Researcher: The target is a DUF6484 domain-containing protein from Bowmanella, possibly just one domain of it, and the binder is a 64-residue minibinder.

Target sequence: MLEQANKVQNKRPTDVTVGALVGFSAQGHPLVVFAGNPSQQGLEAKSTVQLETDDIGCHLALLFENGDANKPLIIGRIVSPQPARKEKTDSQSLNVKMDGDTLCLRADQQIELKCGKASITLTKAGKVLIRGAYILSRSSGANRIKGGAIQLN

Starting binder: SELERTARELQEMRREIIRLFAEYEQAGGKEAERIFRKLMRALRRDKRIYKKWERLKEEAARAQ

Computed backbone of the complex, before any changes:
Amino acid sequence: MLEQANKVQNKRPTDVTVGALVGFSAQGHPLVVFAGNPSQQGLEAKSTVQLETDDIGCHLALLFENGDANKPLIIGRIVSPQPARKEKTDSQSLNVKMDGDTLCLRADQQIELKCGKASITLTKAGKVLIRGAYILSRSSGANRIKGGAIQLN
Amino acid sequence: SELERTARELQEMRREIIRLFAEYEQAGGKEAERIFRKLMRALRRDKRIYKKWERLKEEAARAQ
């Protein structure tokens, strides 16, 4: 629900307004637009969420401090249900976390790295499965294989 | 200059987006869907213009 000067007061006391991110100020504050925007160039807003340049054009859920249209507060990004963002997320949809010098991949049941007939699979039960038409294990130092049993051909 | 033209384009696009939000609020049914599609296109264009404006700002700063 967008704020209008003459109509806002007839409804619920806490209507949420939908707006959009259109840029950032010189100081890095988000600039938003919405119906009845007092500024024609975008209005600086406080935000409860981290926003970046790639987020420009996204829809935002807005509240207004003390009902003041000059004091927008971003309370969330409105996630599009459209596959277009999903397509980009699919190419970037790995659940990946970087922590200093470490890349951590996590899943509750299974992780699979697969390319054609080659794969590496980690399972919740503790299996590590390596499959391929050709497997090479090479090291300049020791190449150790230890287990309760080792089966070769 | 191209920087100034791009800044004016950005301002004009934002005025259009604000107007589209107001129209969307008052619309229903198929009209609201049409306005929403216009709004999405305008927001995508705004993003492109903003990125161009940022690049031109950086180029102008380095030319000093």

What is the site like?

Modeller: It spans target strands bearing V18 to F24, V33 and H59, loop residues such as A35, Q41 and I56, and helical D54. Two binder helices lie across it. All structures and outcomes here are computed predictions, untested by experiment.

Researcher: Each trial is compared with the template, the best design so far. What about Y50->W, on the binder's second helix?

Modeller: It is strongly disfavored by the calculation. Y50 rests on target G23 and I56 and hydrogen-bonds to the F24 backbone. Tryptophan is bulkier and lacks the hydroxyl, but the variant has no reliable placement, so the cause is uncertain.

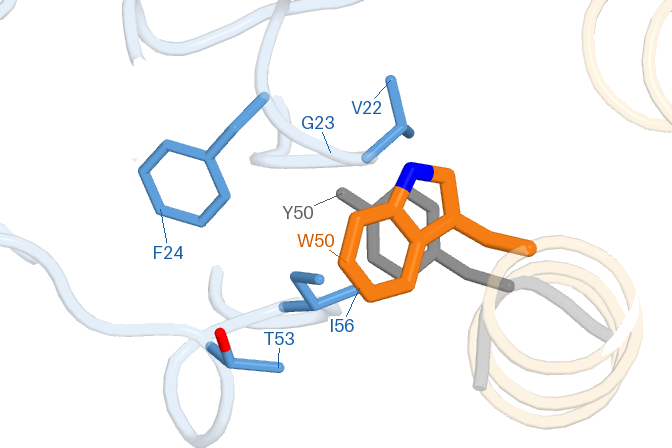
Y50->W is shown near target G23, F24 and I56, with the old side chain gray, the new orange and the target blue. These views use one predicted model apiece and draw its polar contacts as dashes; a bond that most other predictions lack is treated as absent in the text.

Researcher: And F21->H, on the first helix?

Modeller: This is predicted to be very damaging. F21 covers target V18, G19, A20, F34, A35 and H59. With histidine the binder finds no convincing position, perhaps because a polar ring suits this largely nonpolar patch poorly.

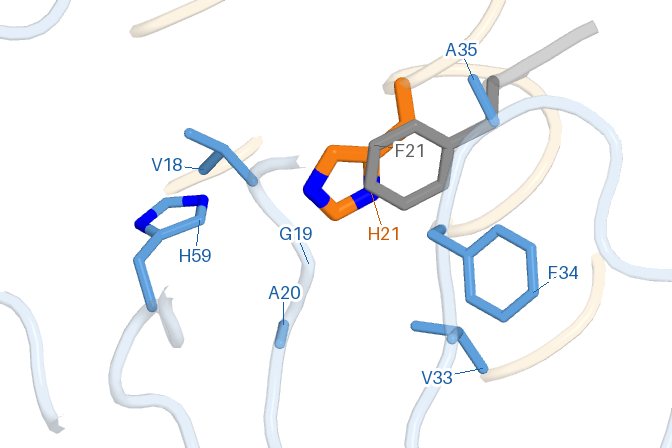
F21->H is shown beside target G19, A20, F34 and A35.

Researcher: What does Q11->E do?

Modeller: It is predicted to be tolerated, with no real change. Binder Q11's hydrogen bond to target Q41 goes, as does R14's to that residue's backbone, while binder I18 gains contact there. Those bonds appear dispensable. The template keeps glutamine.

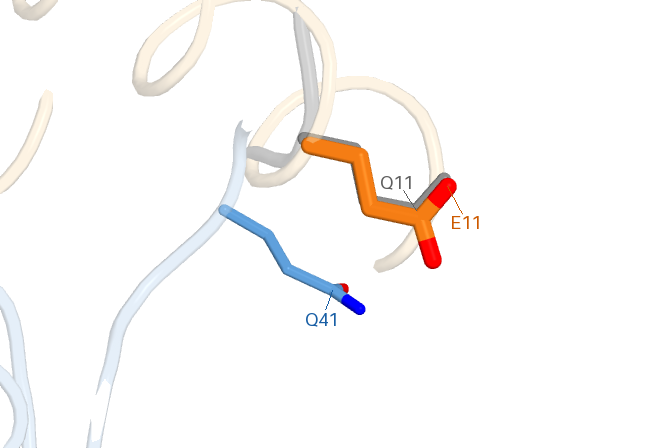
Q11->E is shown with target Q41.

Researcher: Suppose we combine F21->Y, A22->G and Y50->L.

Modeller: The calculation disfavors that. Y21 adds hydrogen bonds to target H59 and the G19 backbone, but G22 only grazes target A35, and L50 keeps I56 while losing G23 and F24. Binder I17 and D46 also lose contacts. The losses may outweigh the new bonds.

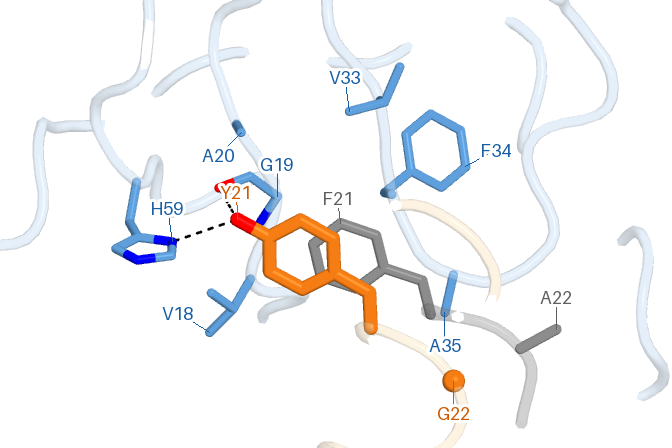
F21->Y and A22->G are shown near target G19, A35 and H59.

Researcher: How about L39->M, L43->F and K47->I?

Modeller: They are heavily disfavored, leaving no dependable binding arrangement. Binder L39 only skims target H59, but L43 sits against A20 and G57, where a ring might crowd. Isoleucine also cannot reproduce K47's hydrogen bond to the target D54 backbone.

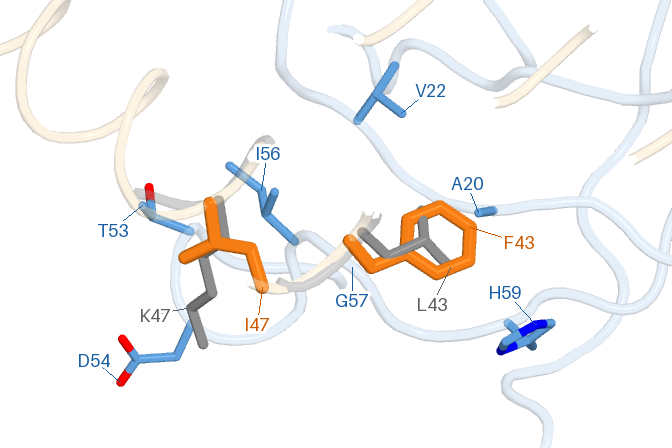
L43->F and K47->I are overlaid on the earlier pose near target A20, D54 and G57.

Researcher: What happens with A22->G, F36->G and L43->I?

Modeller: Severe damage is predicted, and the complex is uncertain. The glycines remove side chains that meet target A35 and H59, and may loosen both helices. Isoleucine reshapes the surface facing target A20 and G57. These effects cannot be separated.

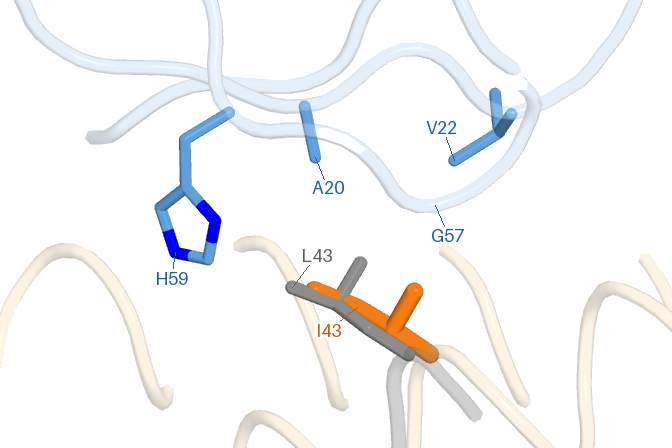
L43->I is shown among target A20, V22, G57 and H59.

Researcher: And Q26->M alone?

Modeller: The calculation is indifferent. Neither side chain touches the target consistently from this spot on the first helix, and the template stands.

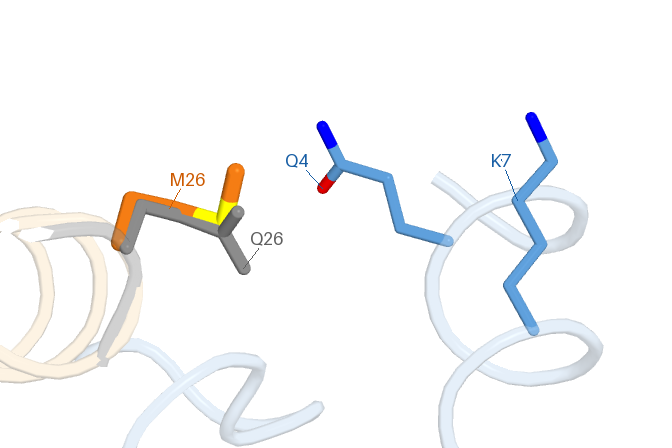
Q26->M is shown with target Q4 and K7.

Researcher: What about R14->W?

Modeller: That is favored by the calculation and becomes the template. Arginine hydrogen-bonds to the backbones of target V22 and Q41. Tryptophan gives up those bonds here but stays against both residues and reaches L31 and G42. Its broad ring probably covers this partly hydrophobic surface better, although binder Q11 loses some contact with Q41.

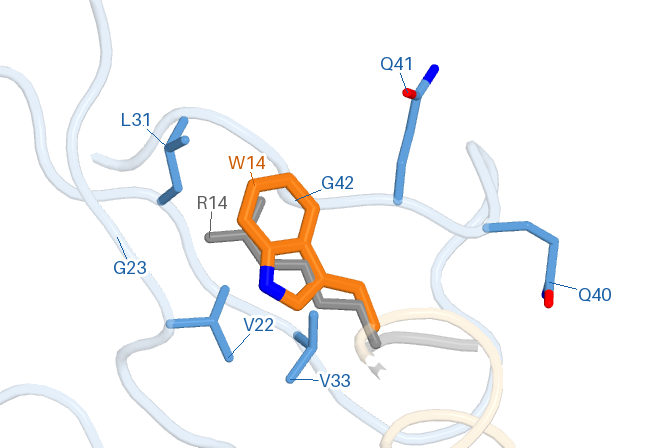
R14->W is shown among target V22, L31, Q41 and G42.

Researcher: With W14 in place, how do I17->V, F21->Y and E25->H fare?

Modeller: They are predicted to be highly damaging. V17 still meets target V33, and H25 brushes V18 and A35. Y21 again bonds to target G19 and H59 but loses F34, while binder W14 loses target L31. Extra hydrogen bonds do not ensure a better design, though these modest shifts hardly explain so large a drop.

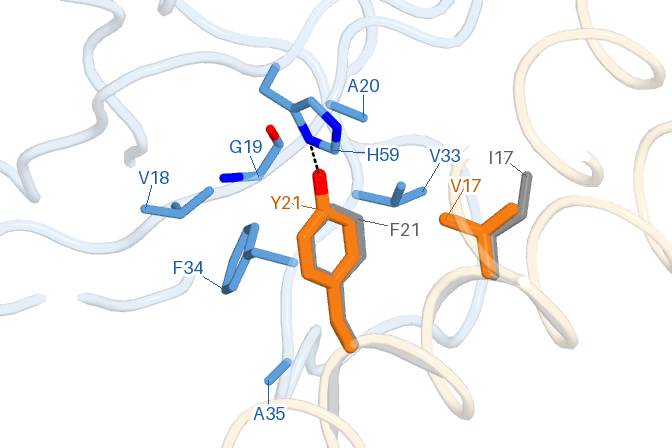
F21->Y and I17->V are shown near target G19, V33 and H59.

Researcher: And F21->M, D46->T and Y50->W?

Modeller: The combination is predicted to be advantageous, and all three enter the template. Flexible M21 trades target V18 and H59 for V33, keeping G19, A20, F34 and A35. T46 stays against target V22 without aspartate's charge. W50 lies on target G23, F24 and I56, without tyrosine's hydrogen bond, and binder W14 gains a bond to the V22 backbone. Y50->W alone was strongly disfavored in the starting design, so its effect seems to depend on the rest of the binder.

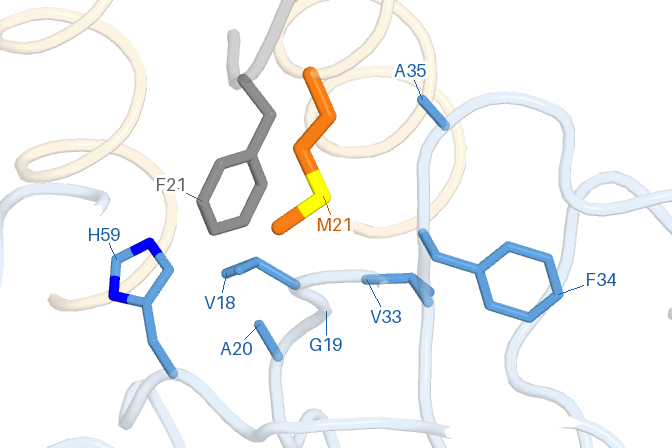
F21->M is shown beside target G19, A20, V33, F34 and A35.

Researcher: What of I17->K, Y24->E and A32->I?

Modeller: The calculation strongly disfavors them and cannot place the binder with confidence. Of the three, only I17 consistently touches the target, at V33, where a charge would plausibly be costly. The other replacements could disturb the binder's own fold.

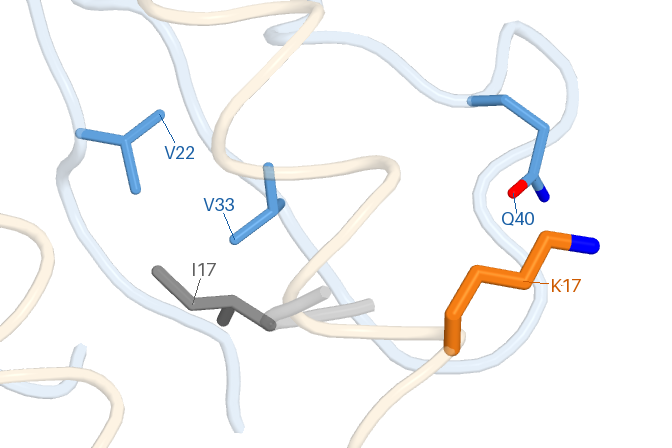
I17->K is overlaid on the earlier pose near target V22, V33 and Q40.

Researcher: Take I18->L, F36->V and K47->N.

Modeller: These too are predicted to be very damaging, with no clear docking position. Binder I18 fits against target V33, N37 and Q40, and leucine branches differently. Asparagine may be too short to reach target D54 as lysine does. Binder F36 has only a glancing contact with H59 to lose.

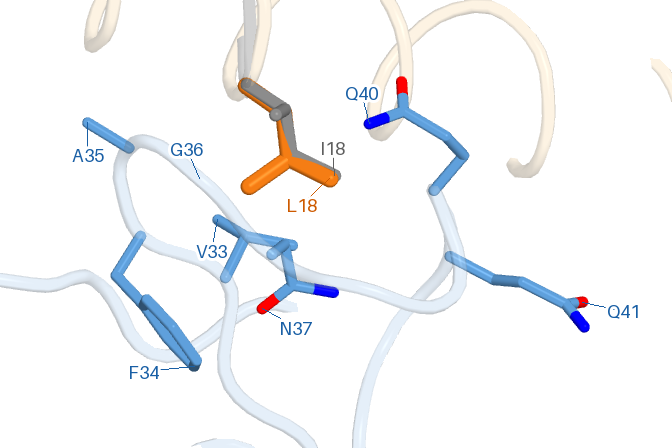
I18->L is overlaid on the earlier pose near target V33, N37 and Q40.

Researcher: What about E25->F, G28->I and W50->Y?

Modeller: That set is sharply disfavored, and its placement is unreliable. Tyrosine offers less ring surface to target G23, F24 and I56, yet it served in earlier templates. Isoleucine might strain the binder's loop at G28, or phenylalanine might crowd target A35.

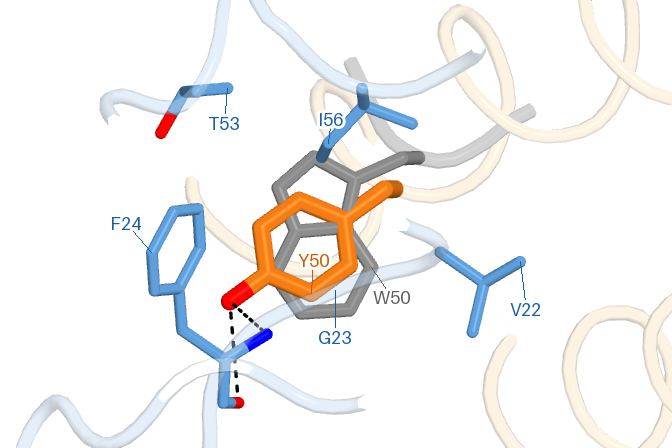
W50->Y is shown beside target G23, F24 and I56.

Researcher: And A32->Q, F36->W and L43->F?

Modeller: Major damage is predicted, with no trustworthy complex. All three enlarge side chains on the second helix. Binder A32 and F36 have little or no target contact, whereas L43 lies close against target A20 and G57, so crowding there is one possibility.

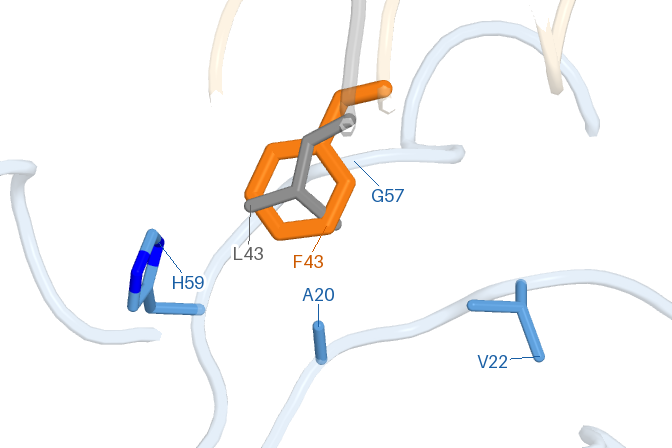
L43->F is shown among target A20, V22, G57 and H59.

Researcher: How does K30->A fare?

Modeller: It is predicted to be tolerated, without gain. Neither residue engages the target from this end of the second helix, and the template keeps lysine.

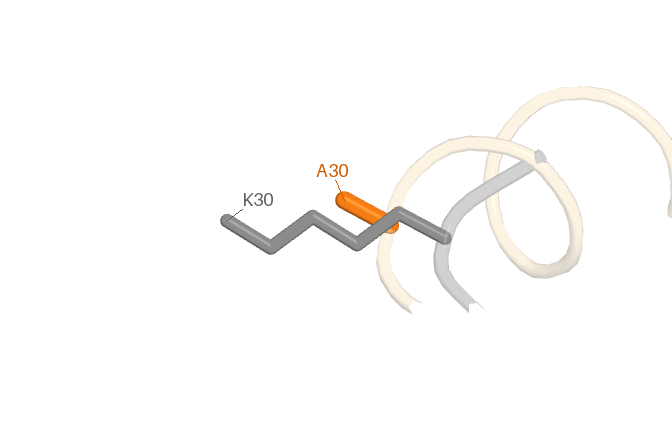
K30->A is shown with no target residue close enough to draw.

Researcher: What about A7->M, Q26->A and F36->Y?

Modeller: The calculation favors them, and they join the template. Binder positions 7 and 26 make no lasting target contact before or after, and Y36 just grazes target H59, as phenylalanine did. The contacts do not explain the gain. Methionine and alanine suit helices, so a steadier fold is conceivable.

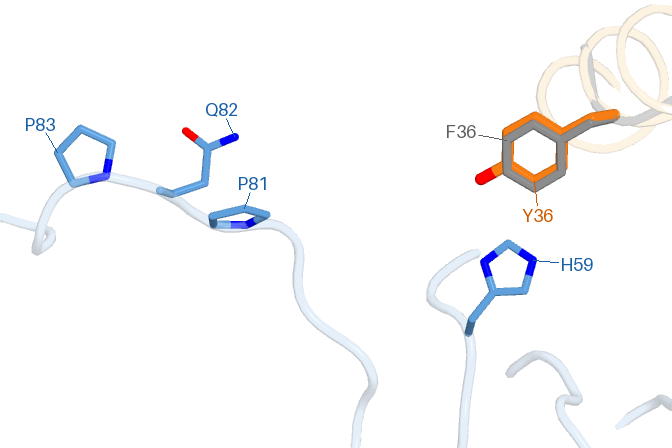
F36->Y is shown with target H59, P81, Q82 and P83.

Researcher: And E25->T, Y36->R and K47->E?

Modeller: They are strongly disfavored. T25 still brushes target A35, and R36 loses the slight touch on H59. E47 keeps target I56 but loses the bond to D54's backbone and puts a negative charge near that aspartate. Repulsion is a likely contributor, though it is not tested alone.

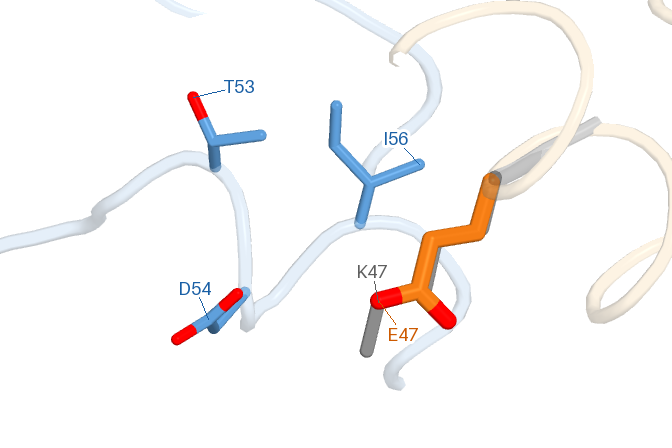
K47->E is shown beside target T53, D54 and I56.

Researcher: What happens with I18->V, L43->F and K47->R?

Modeller: This is predicted to be badly damaging, leaving the binding position unresolved. Valine offers less to target V33, N37 and Q40, and phenylalanine again adds bulk by A20 and G57. Arginine retains the positive charge near target D54, so charge alone does not protect the combination.

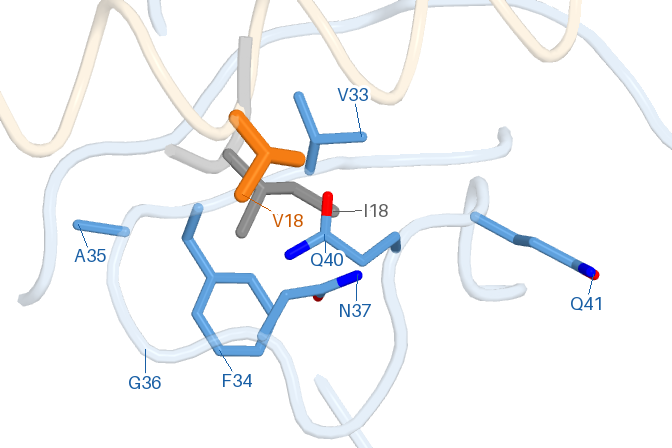
I18->V is shown near target V33, N37 and Q40.

Researcher: And Q11->M, W14->R and W50->F?

Modeller: The calculation disfavors them. M11 still meets target Q41, and F50 keeps G23, F24 and I56 while adding T53. R14 retains the bond to target V22's backbone but gives up L31 and G42. That loss may matter, given the earlier gain from R14->W alone.

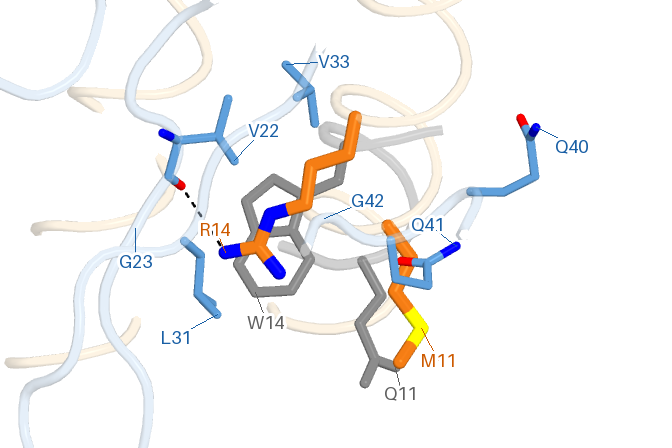
W14->R and Q11->M are shown near target V22, L31, Q41 and G42.

Researcher: Which design is best overall?

Modeller: The template carrying A7->M, R14->W, F21->M, Q26->A, D46->T, F36->Y and Y50->W. It is strongly favored over the start, with a confidently predicted interface.

Final binder: SELERTMRELQEMWREIIRLMAEYEAAGGKEAERIYRKLMRALRRTKRIWKKWERLKEEAARAQ

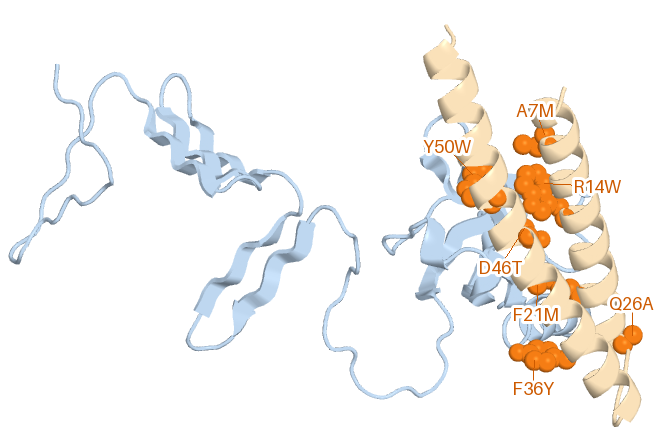
The final complex shows the target in pale blue, the binder in pale orange and the changed side chains as orange spheres.

Researcher: So what does this target want from a binder?

Modeller: The predictions favor broad nonpolar coverage with positive charge at one edge. On the first helix, that means tryptophan at 14 over target V22, L31 and G42, the only gain traced to a single replacement. It also means isoleucines at 17 and 18 against target V33, and a hydrophobic residue such as methionine at 21 over G19, A20, F34 and A35.

On the second helix, they favor leucine at 43 against target A20 and G57, and lysines at 47 and 51 by target D54, with K51 forming a salt bridge. Position 50 appears to suit an aromatic ring over target G23, F24 and I56, with tryptophan favored only alongside W14, M21 and T46.

They argue against histidine at 21. More tentatively, since these came only in combinations, they also disfavor tyrosine at 21, charge at 17, phenylalanine at 43, an acid at 47 and new glycines within the helices.